Mutations in a nanobody designed against a pilus assembly protein

Target, a pilus assembly protein from Acidobacteriota: MEFLLSIMTVMFVLFWMWEGTMVVYTYSVLSDSAKEGVRYAMVHGPGNSNCSGPAPSTSSACPDPSADNVAAVVKDYAGYSFHNLSAMQVAVSYPDSTNAASNRVRVVVNYDFVPYIKLPWNPPHLKAVADGRVVN

Starting nanobody, numbered sequentially: QVQLQESGGGLVQAGGSLRLSCAASGSTDGIGPMGWYRQAPGKLRELVAAINREGRTNYADSVKGRFTISRDNAKNTVYLQMNSLKAEDTAVYYCNAYYEDYYYAATYWGQGTQVTVSS

Here is the predicted structure of the unmutated complex.
Amino acid sequence: MEFLLSIMTVMFVLFWMWEGTMVVYTYSVLSDSAKEGVRYAMVHGPGNSNCSGPAPSTSSACPDPSADNVAAVVKDYAGYSFHNLSAMQVAVSYPDSTNAASNRVRVVVNYDFVPYIKLPWNPPHLKAVADGRVVN
Amino acid sequence: QVQLQESGGGLVQAGGSLRLSCAASGSTDGIGPMGWYRQAPGKLRELVAAINREGRTNYADSVKGRFTISRDNAKNTVYLQMNSLKAEDTAVYYCNAYYEDYYYAATYWGQGTQVTVSS
Repeated sequence: MEFLLSIMTVMFVLFWMWEGTMVVYTYSVLSDSAKEGVRYAMVHGPGNSNCSGPAPSTSSACPDPSADNVAAVVKDYAGYSFHNLSAMQVAVSYPDSTNAASNRVRVVVNYDFVPYIKLPWNPPHLKAVADGRVVN
Repeated sequence: QVQLQESGGGLVQAGGSLRLSCAASGSTDGIGPMGWYRQAPGKLRELVAAINREGRTNYADSVKGRFTISRDNAKNTVYLQMNSLKAEDTAVYYCNAYYEDYYYAATYWGQGTQVTVSS
């Protein structure tokens, strides 16, 4: 009886430690992917023929005005690491209204954590944010 | 969740005017930038006008001087006043809004409203 309770307690702790490590690892991947999306957006401003985002009125419209290519870069980067990318959602915004040089770009990655081990918990919603400024 | 409802589209003669409205409902406290996009048949969707929460605006070159975007932050409604309409302005006009709070961010789109400009 005591041996079984000790083993069950140890296995329970190890499973929780494993899931916690996986949450932290997942967040790190989301954060890195958001940063990769920002790096892409920073050099795809109005001076790039393949630009993404809302171009200023002094420039030609971008081929990708909704910044779908930025989101694709984020998802491609995260594809190296995740067992379930379908829970991942990417939001790209330009807080200064345009993708002009020196204007801000913000990439947010949402992920409903998908547990590796069935434990009695509500898995967390993860949000990773990266900010940058368009260089062009 | 945020829902966007466009209104004000329709048929108008060239040189005429229309005013589009886009009302946001639901969890509206986190809404930042809003804007209007349009898509003509067989063409890519393009930005028409955008406005941030502070009122800073941006317009496509093809509509600058003819279209005016404005917003009412109390009602979370954005307006597009379209003047001197041309046949080239015929398209489905979509409203969008960017929402963010501490835990979540998303871009929301309306269903679109048809604007048709006849000669």

All structures and binding effects described here were computed, not measured, and remain predictions however plausible.

1. N52G removed a CDR2 side chain that hydrogen-bonded to the backbone of target Pro95. For this mutation, predicted binding was lower than for the parent, the best design so far. No reliable pose emerged, possibly because the starting interface depended on that bond.

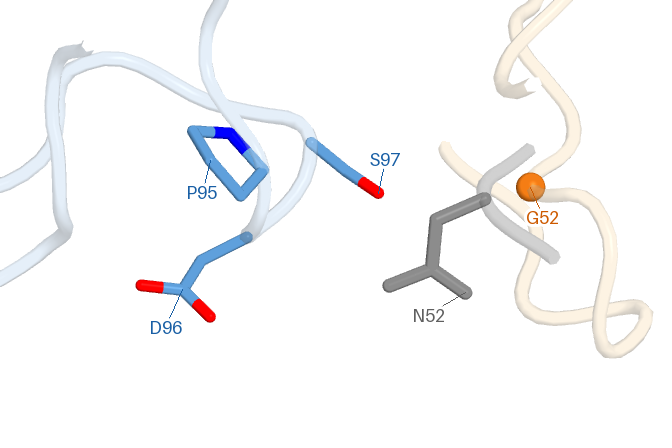
N52G near target Pro95, Asp96 and Ser97, with the old side chain gray, the new residue orange and the target blue. These views use one predicted model apiece and draw its polar contacts as dashes; the text counts only contacts that most of the models share.

2. D101E and T107V altered CDR3, where the Asp101 backbone bonded to target Lys127 and Thr107 grazed target Val92. For this pair, the model expected binding to fall. The variant could not be placed confidently, leaving the cause unclear.

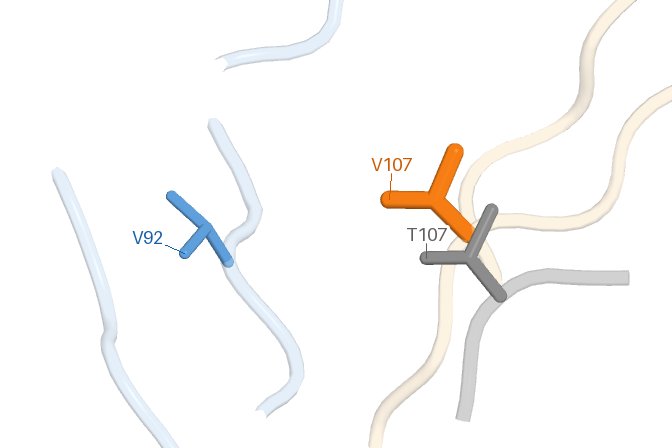
T107V beside target Val92.

3. Y98L and Y102L replaced CDR3 tyrosines that respectively packed against target Ser93 and bonded through the backbone to target Lys127. The pair was predicted to render the binder less potent than the parent. The pose was uncertain; leucine may have substituted poorly for one or both flat rings.

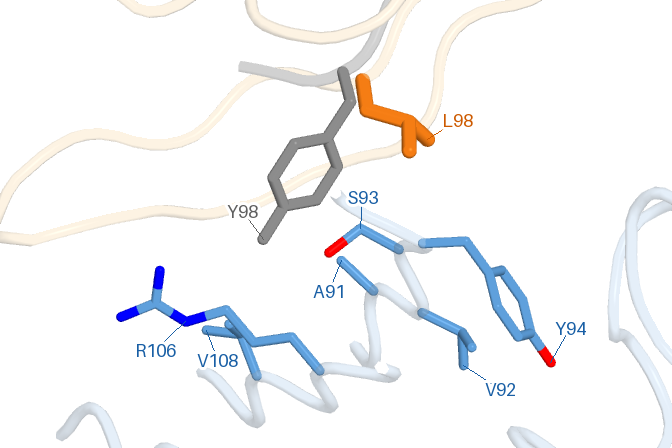
Y98L among target Ala91, Ser93, Arg106 and Val108.

4. A105H enlarged a CDR3 residue that rested on target Val108 and bonded through its backbone to target Asn110. It made modelled binding weaker. No dependable pose was found, perhaps because imidazole did not fit where a methyl group had.

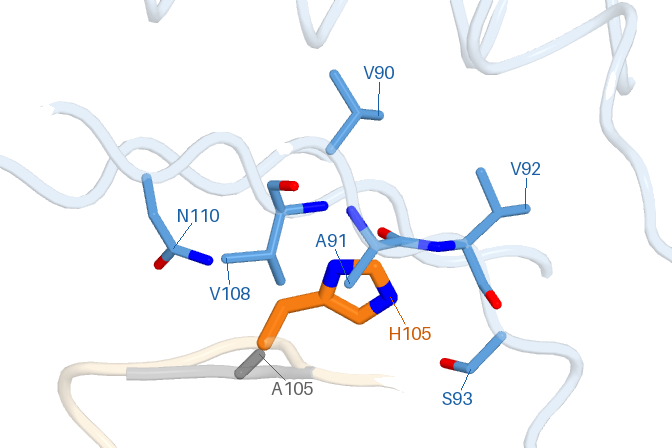
A105H overlaid on the parent pose, near target Val108 and Asn110.

5. P33F changed a CDR1 proline that brushed target Tyr94, while Y102Q changed the tyrosine whose backbone bonded to target Lys127. For this pair, computed binding was lower. Contacts were unresolved, although losing either proline's rigidity or tyrosine's ring could have contributed.

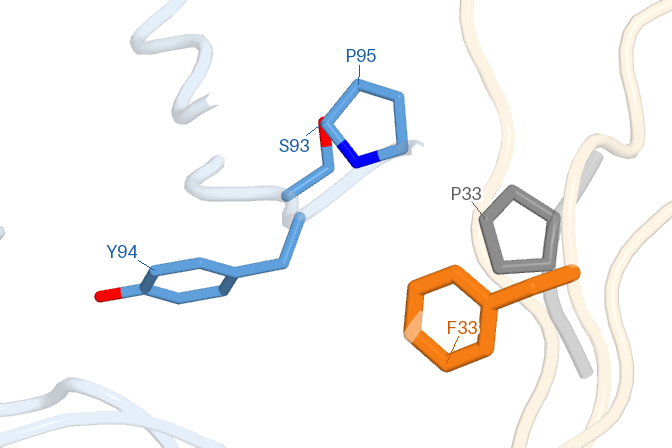
P33F overlaid on the parent pose, near target Ser93, Tyr94 and Pro95.

6. N58R replaced a CDR2 asparagine that bonded to the backbone of target Ala55 and Ser57 and lay against target Thr98; Y102E again varied the backbone partner of target Lys127. The model expected binding to fall. No trustworthy pose emerged. Arginine may have been too long for the short amide's bonds, but its effect was not isolated.

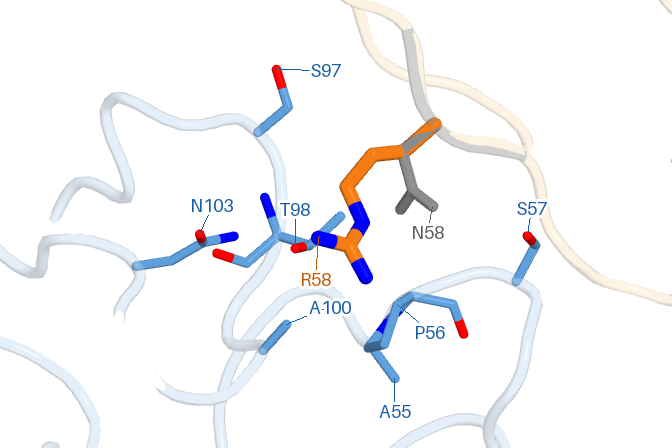
N58R overlaid on the parent pose, near target Ala55, Ser57 and Thr98.

7. Y98T removed the ring against target Ser93, and Y103D changed a CDR3 residue whose backbone bonded to target His125. Predictions suggested a less potent binder than the parent. Its placement was uncertain, and two short polar side chains probably offered less packing surface.

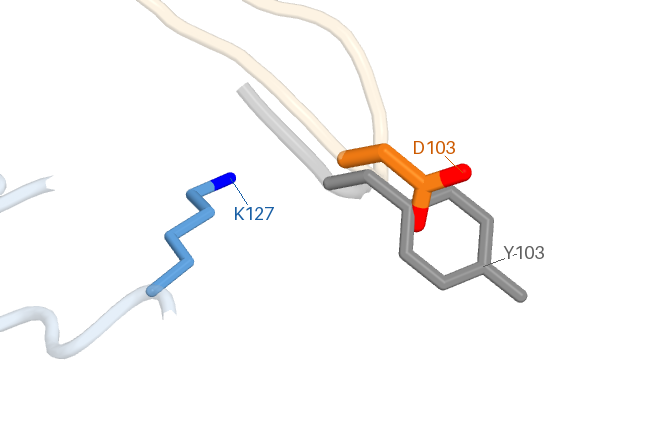
Y103D overlaid on the parent pose, near target Lys127.

8. Y98F removed the hydroxyl from the ring against target Ser93, and T107Y enlarged the threonine grazing target Val92. Together they made predicted binding stronger, and the variant became the parent. Phe98 packed against target Ala91 and Ser93. Tyr107 contacted target Ala55, Pro56 and Ser93 and hydrogen-bonded to the target backbone at Ala55 and Val92. The pose shifted, bringing binder Pro33 against target Pro95 and framework Tyr37 against target Pro56 and Ser57. Binder Leu47 left target Pro54, and binder Ala105 lost its bond to target Asn110. Tyr107 plausibly helped by bridging a target loop and strand, although neither mutation was tested alone.

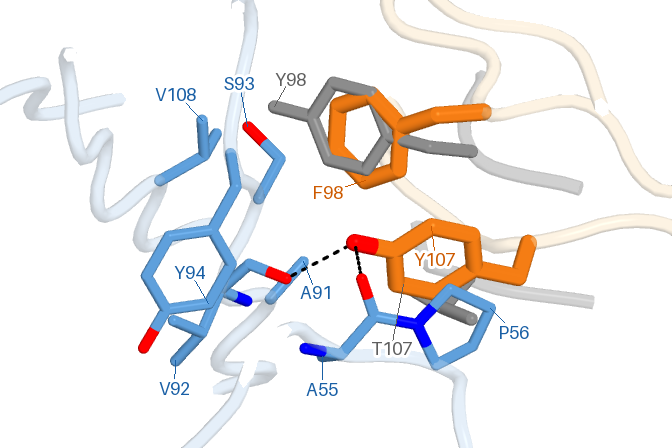
T107Y and Y98F with target Ala55, Pro56, Ala91, Val92 and Ser93.

9. A50M enlarged a CDR2 alanine that just reached target Ser97, and Y103W enlarged the ring now lying against target His125. For this pair, predicted binding was far lower. The pose was unreliable, and either larger side chain might have crowded the interface.

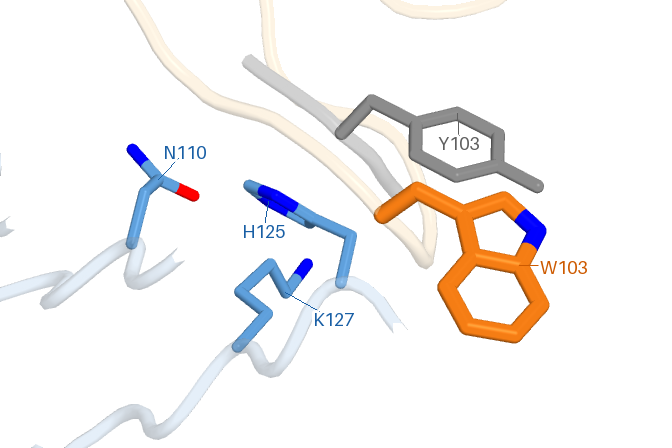
Y103W near target Asn110, His125 and Lys127.

10. A50Y changed the same alanine, while N58H replaced an amide that now bonded to the backbone of target Ser97 and packed against target Ser97 and Thr98. The model expected binding to fall sharply. Contacts could not be assigned; two rings may have been too bulky beside this target loop.

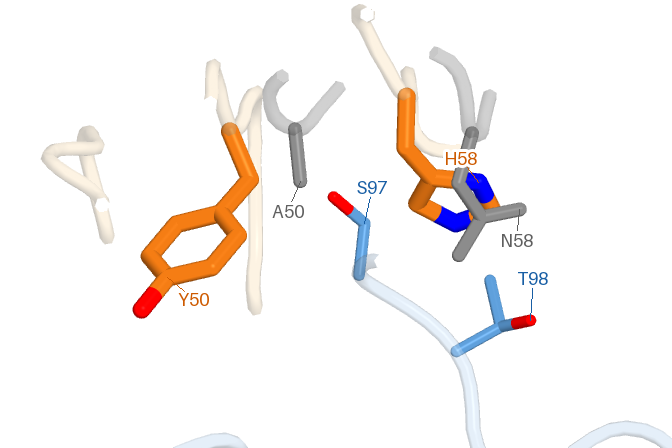
N58H and A50Y beside target Ser97 and Thr98.

11. Y104I replaced a CDR3 tyrosine that rested against target Gln89. It was predicted to render the binder far more potent than the parent and was carried forward. Ile104 only skimmed target Asn110. Binder Tyr102 gained packing against target Lys127, while the backbone of binder Ala105 lost a bond to target Gln89. These contacts hardly explained so large a gain, although a smaller side chain may have let CDR3 settle better.

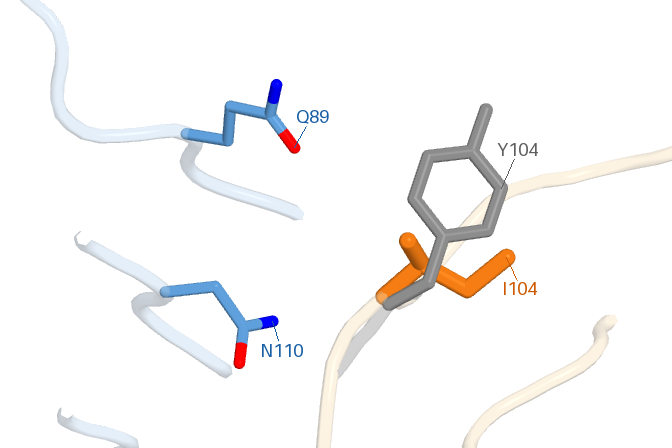
Y104I near target Gln89 and Asn110.

12. I104F restored a ring at the position skimming target Asn110, and Y107H replaced the tyrosine spanning target Ala55, Pro56, Val92 and Ser93. The pair made modelled binding much weaker. Phe104 scarcely reached target Gln89 and Asn110. His107 kept target Pro56 and the Val92 bond but lost Ala55 and Ser93, and binder Tyr102 lost its packing against target Lys127. Histidine was probably too short to complete the bridge, and a ring at 104 may have undone the previous gain.

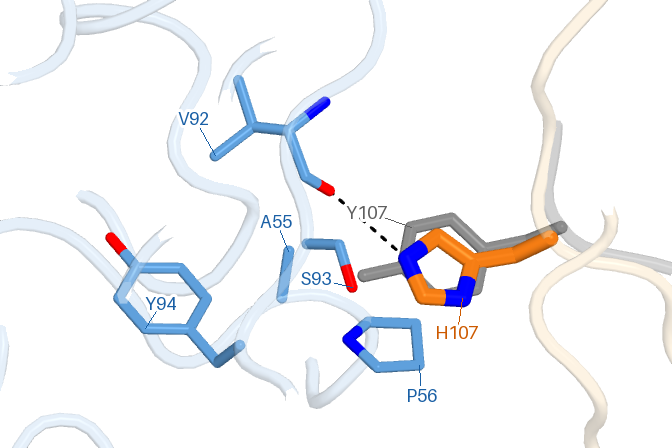
Y107H with target Ala55, Pro56, Val92 and Ser93.

13. N52G again removed the amide bonded to target Pro95. Y102F removed the hydroxyl from a tyrosine that packed against target His125 and Lys127 and bonded to His125 through both backbone and side chain. For this pair, predicted binding was higher, and both mutations were kept. Phe102 retained its packing and backbone bond, while Gly52 lightly touched target Pro95 and Ser97. Binder Glu100 gained packing against target Val108. Binder Arg56 gained a backbone bond to target Ser97 but lost its salt bridge to target Asp96, which now lay near the like-charged binder Glu54. Given round 1, either Y102F outweighed a cost of glycine or the altered interface no longer needed Asn52.

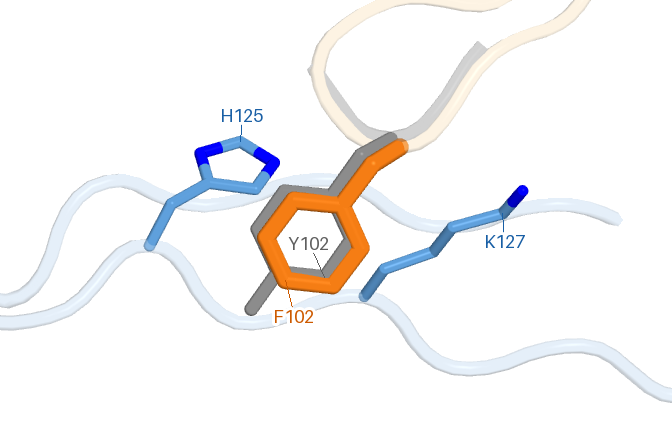
Y102F beside target His125 and Lys127.

14. F98V removed the ring lying across target Ala91 and Ser93. For this mutation, the model expected binding to fall steeply. No credible pose remained, suggesting that valine could not cover these small strand residues as an aromatic ring did.

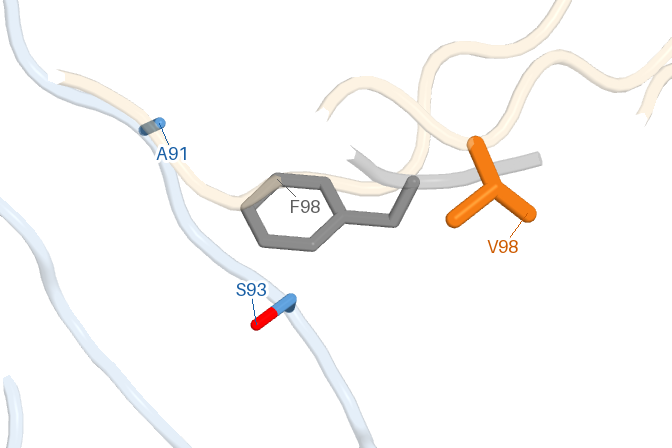
F98V beside target Ala91 and Ser93.

15. E100W replaced a CDR3 glutamate that formed salt bridges with target Arg106 and Lys127 and touched target Val108; F102N removed the ring against target His125 and Lys127. The pair was expected to render the binder far less potent than the parent. The pose was unresolved. Lost charge pairing, lost aromatic packing or both were likely responsible.

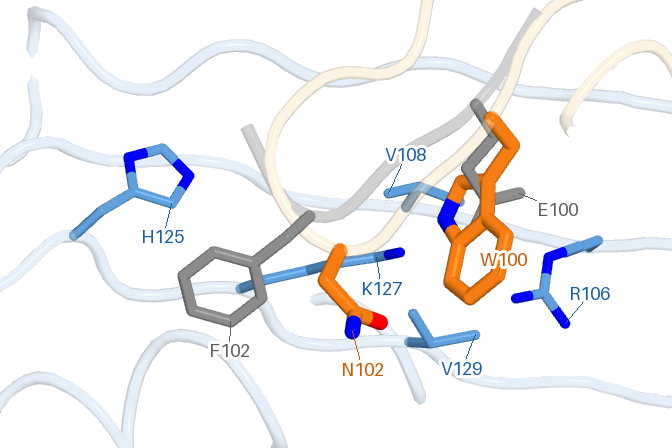
E100W and F102N overlaid on the parent pose, near target Arg106, Val108, His125 and Lys127.

16. R56I replaced a CDR2 arginine that packed against target Asp96 and hydrogen-bonded to target Ser97 and Asn103, while Y103D removed the ring against target His125. They made computed binding weaker. Ile56 kept the packing and its backbone bond to target Ser97, but not the bond to target Asn103. Binder Asp103 only grazed target Asn110 and His125, and binder Glu100 lost target Val108. Either the missing polar bond or the reduced packing could have accounted for the decline.

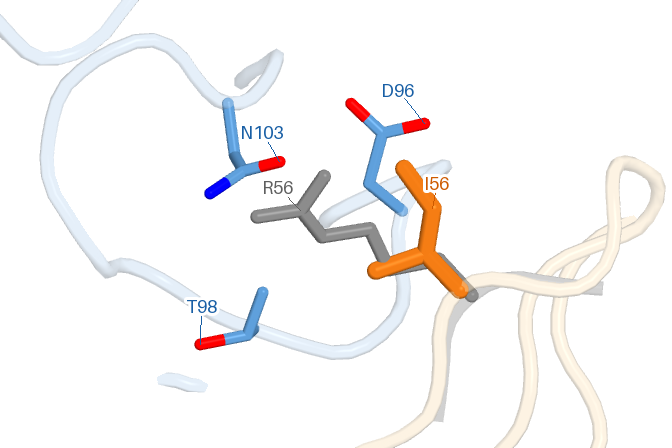
R56I near target Asp96, Thr98 and Asn103.

17. Y103L changed only the tyrosine against target His125. For this mutation, predicted binding was far lower. The binder could not be placed reliably, suggesting that hydrophobicity alone did not replace tyrosine's flat ring against the histidine.

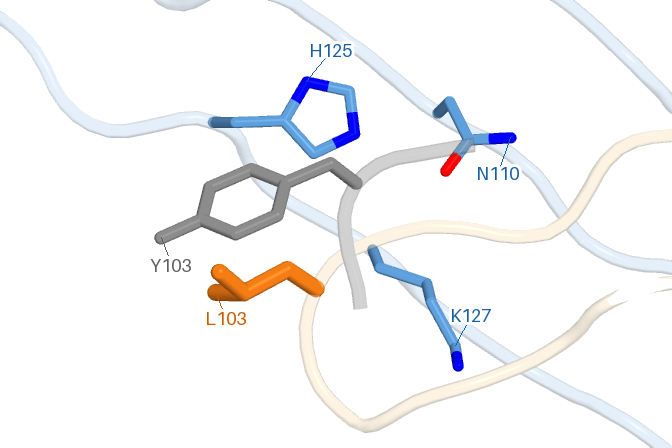
Y103L near target Asn110, His125 and Lys127.

The best design came from round 13, carried N52G, Y98F, Y102F, Y104I and T107Y, and had a confidently modelled interface. It was predicted to bind far better than the starting nanobody.

Final sequence: QVQLQESGGGLVQAGGSLRLSCAASGSTDGIGPMGWYRQAPGKLRELVAAIGREGRTNYADSVKGRFTISRDNAKNTVYLQMNSLKAEDTAVYYCNAFYEDFYIAAYYWGQGTQVTVSS

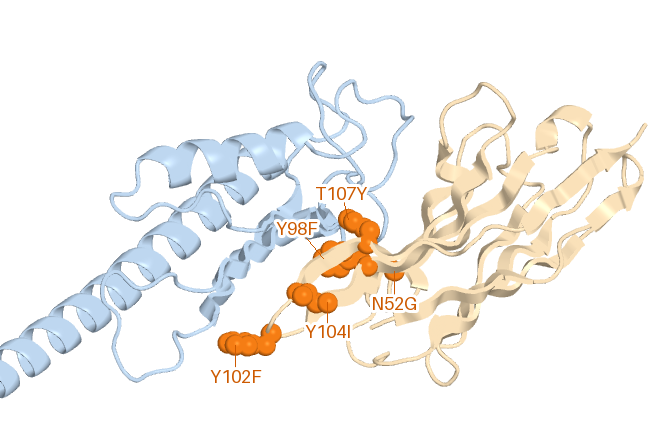
The final complex, with the target pale blue, the binder pale orange and side chains differing from the start as orange spheres.

Overall, the predictions favored an aromatic CDR3 laid against the target's strands: Phe98 over target Ala91 and Ser93, Phe102 against target His125 and Lys127, Tyr103 on target His125, and Tyr107 linking the target's Ala55–Pro56 loop to Val92 and Ser93. The preferred design also kept acidic Glu100 opposite target Arg106 and Lys127, small Ala105 on target Val108, and the hydrogen-bonding Arg56 and Asn58 along the target's Asp96–Thr98 loop. Isoleucine was favored over a ring at binder position 104, whereas Gly52 was accepted only in the later parent, alongside Phe102. Single mutations argued against valine at binder position 98, leucine at 103 and histidine at 105. Paired mutations argued, less directly, against bulk at 50 or 58, nonaromatic residues at 102, a shorter ring at 107 and loss of the charge at 100.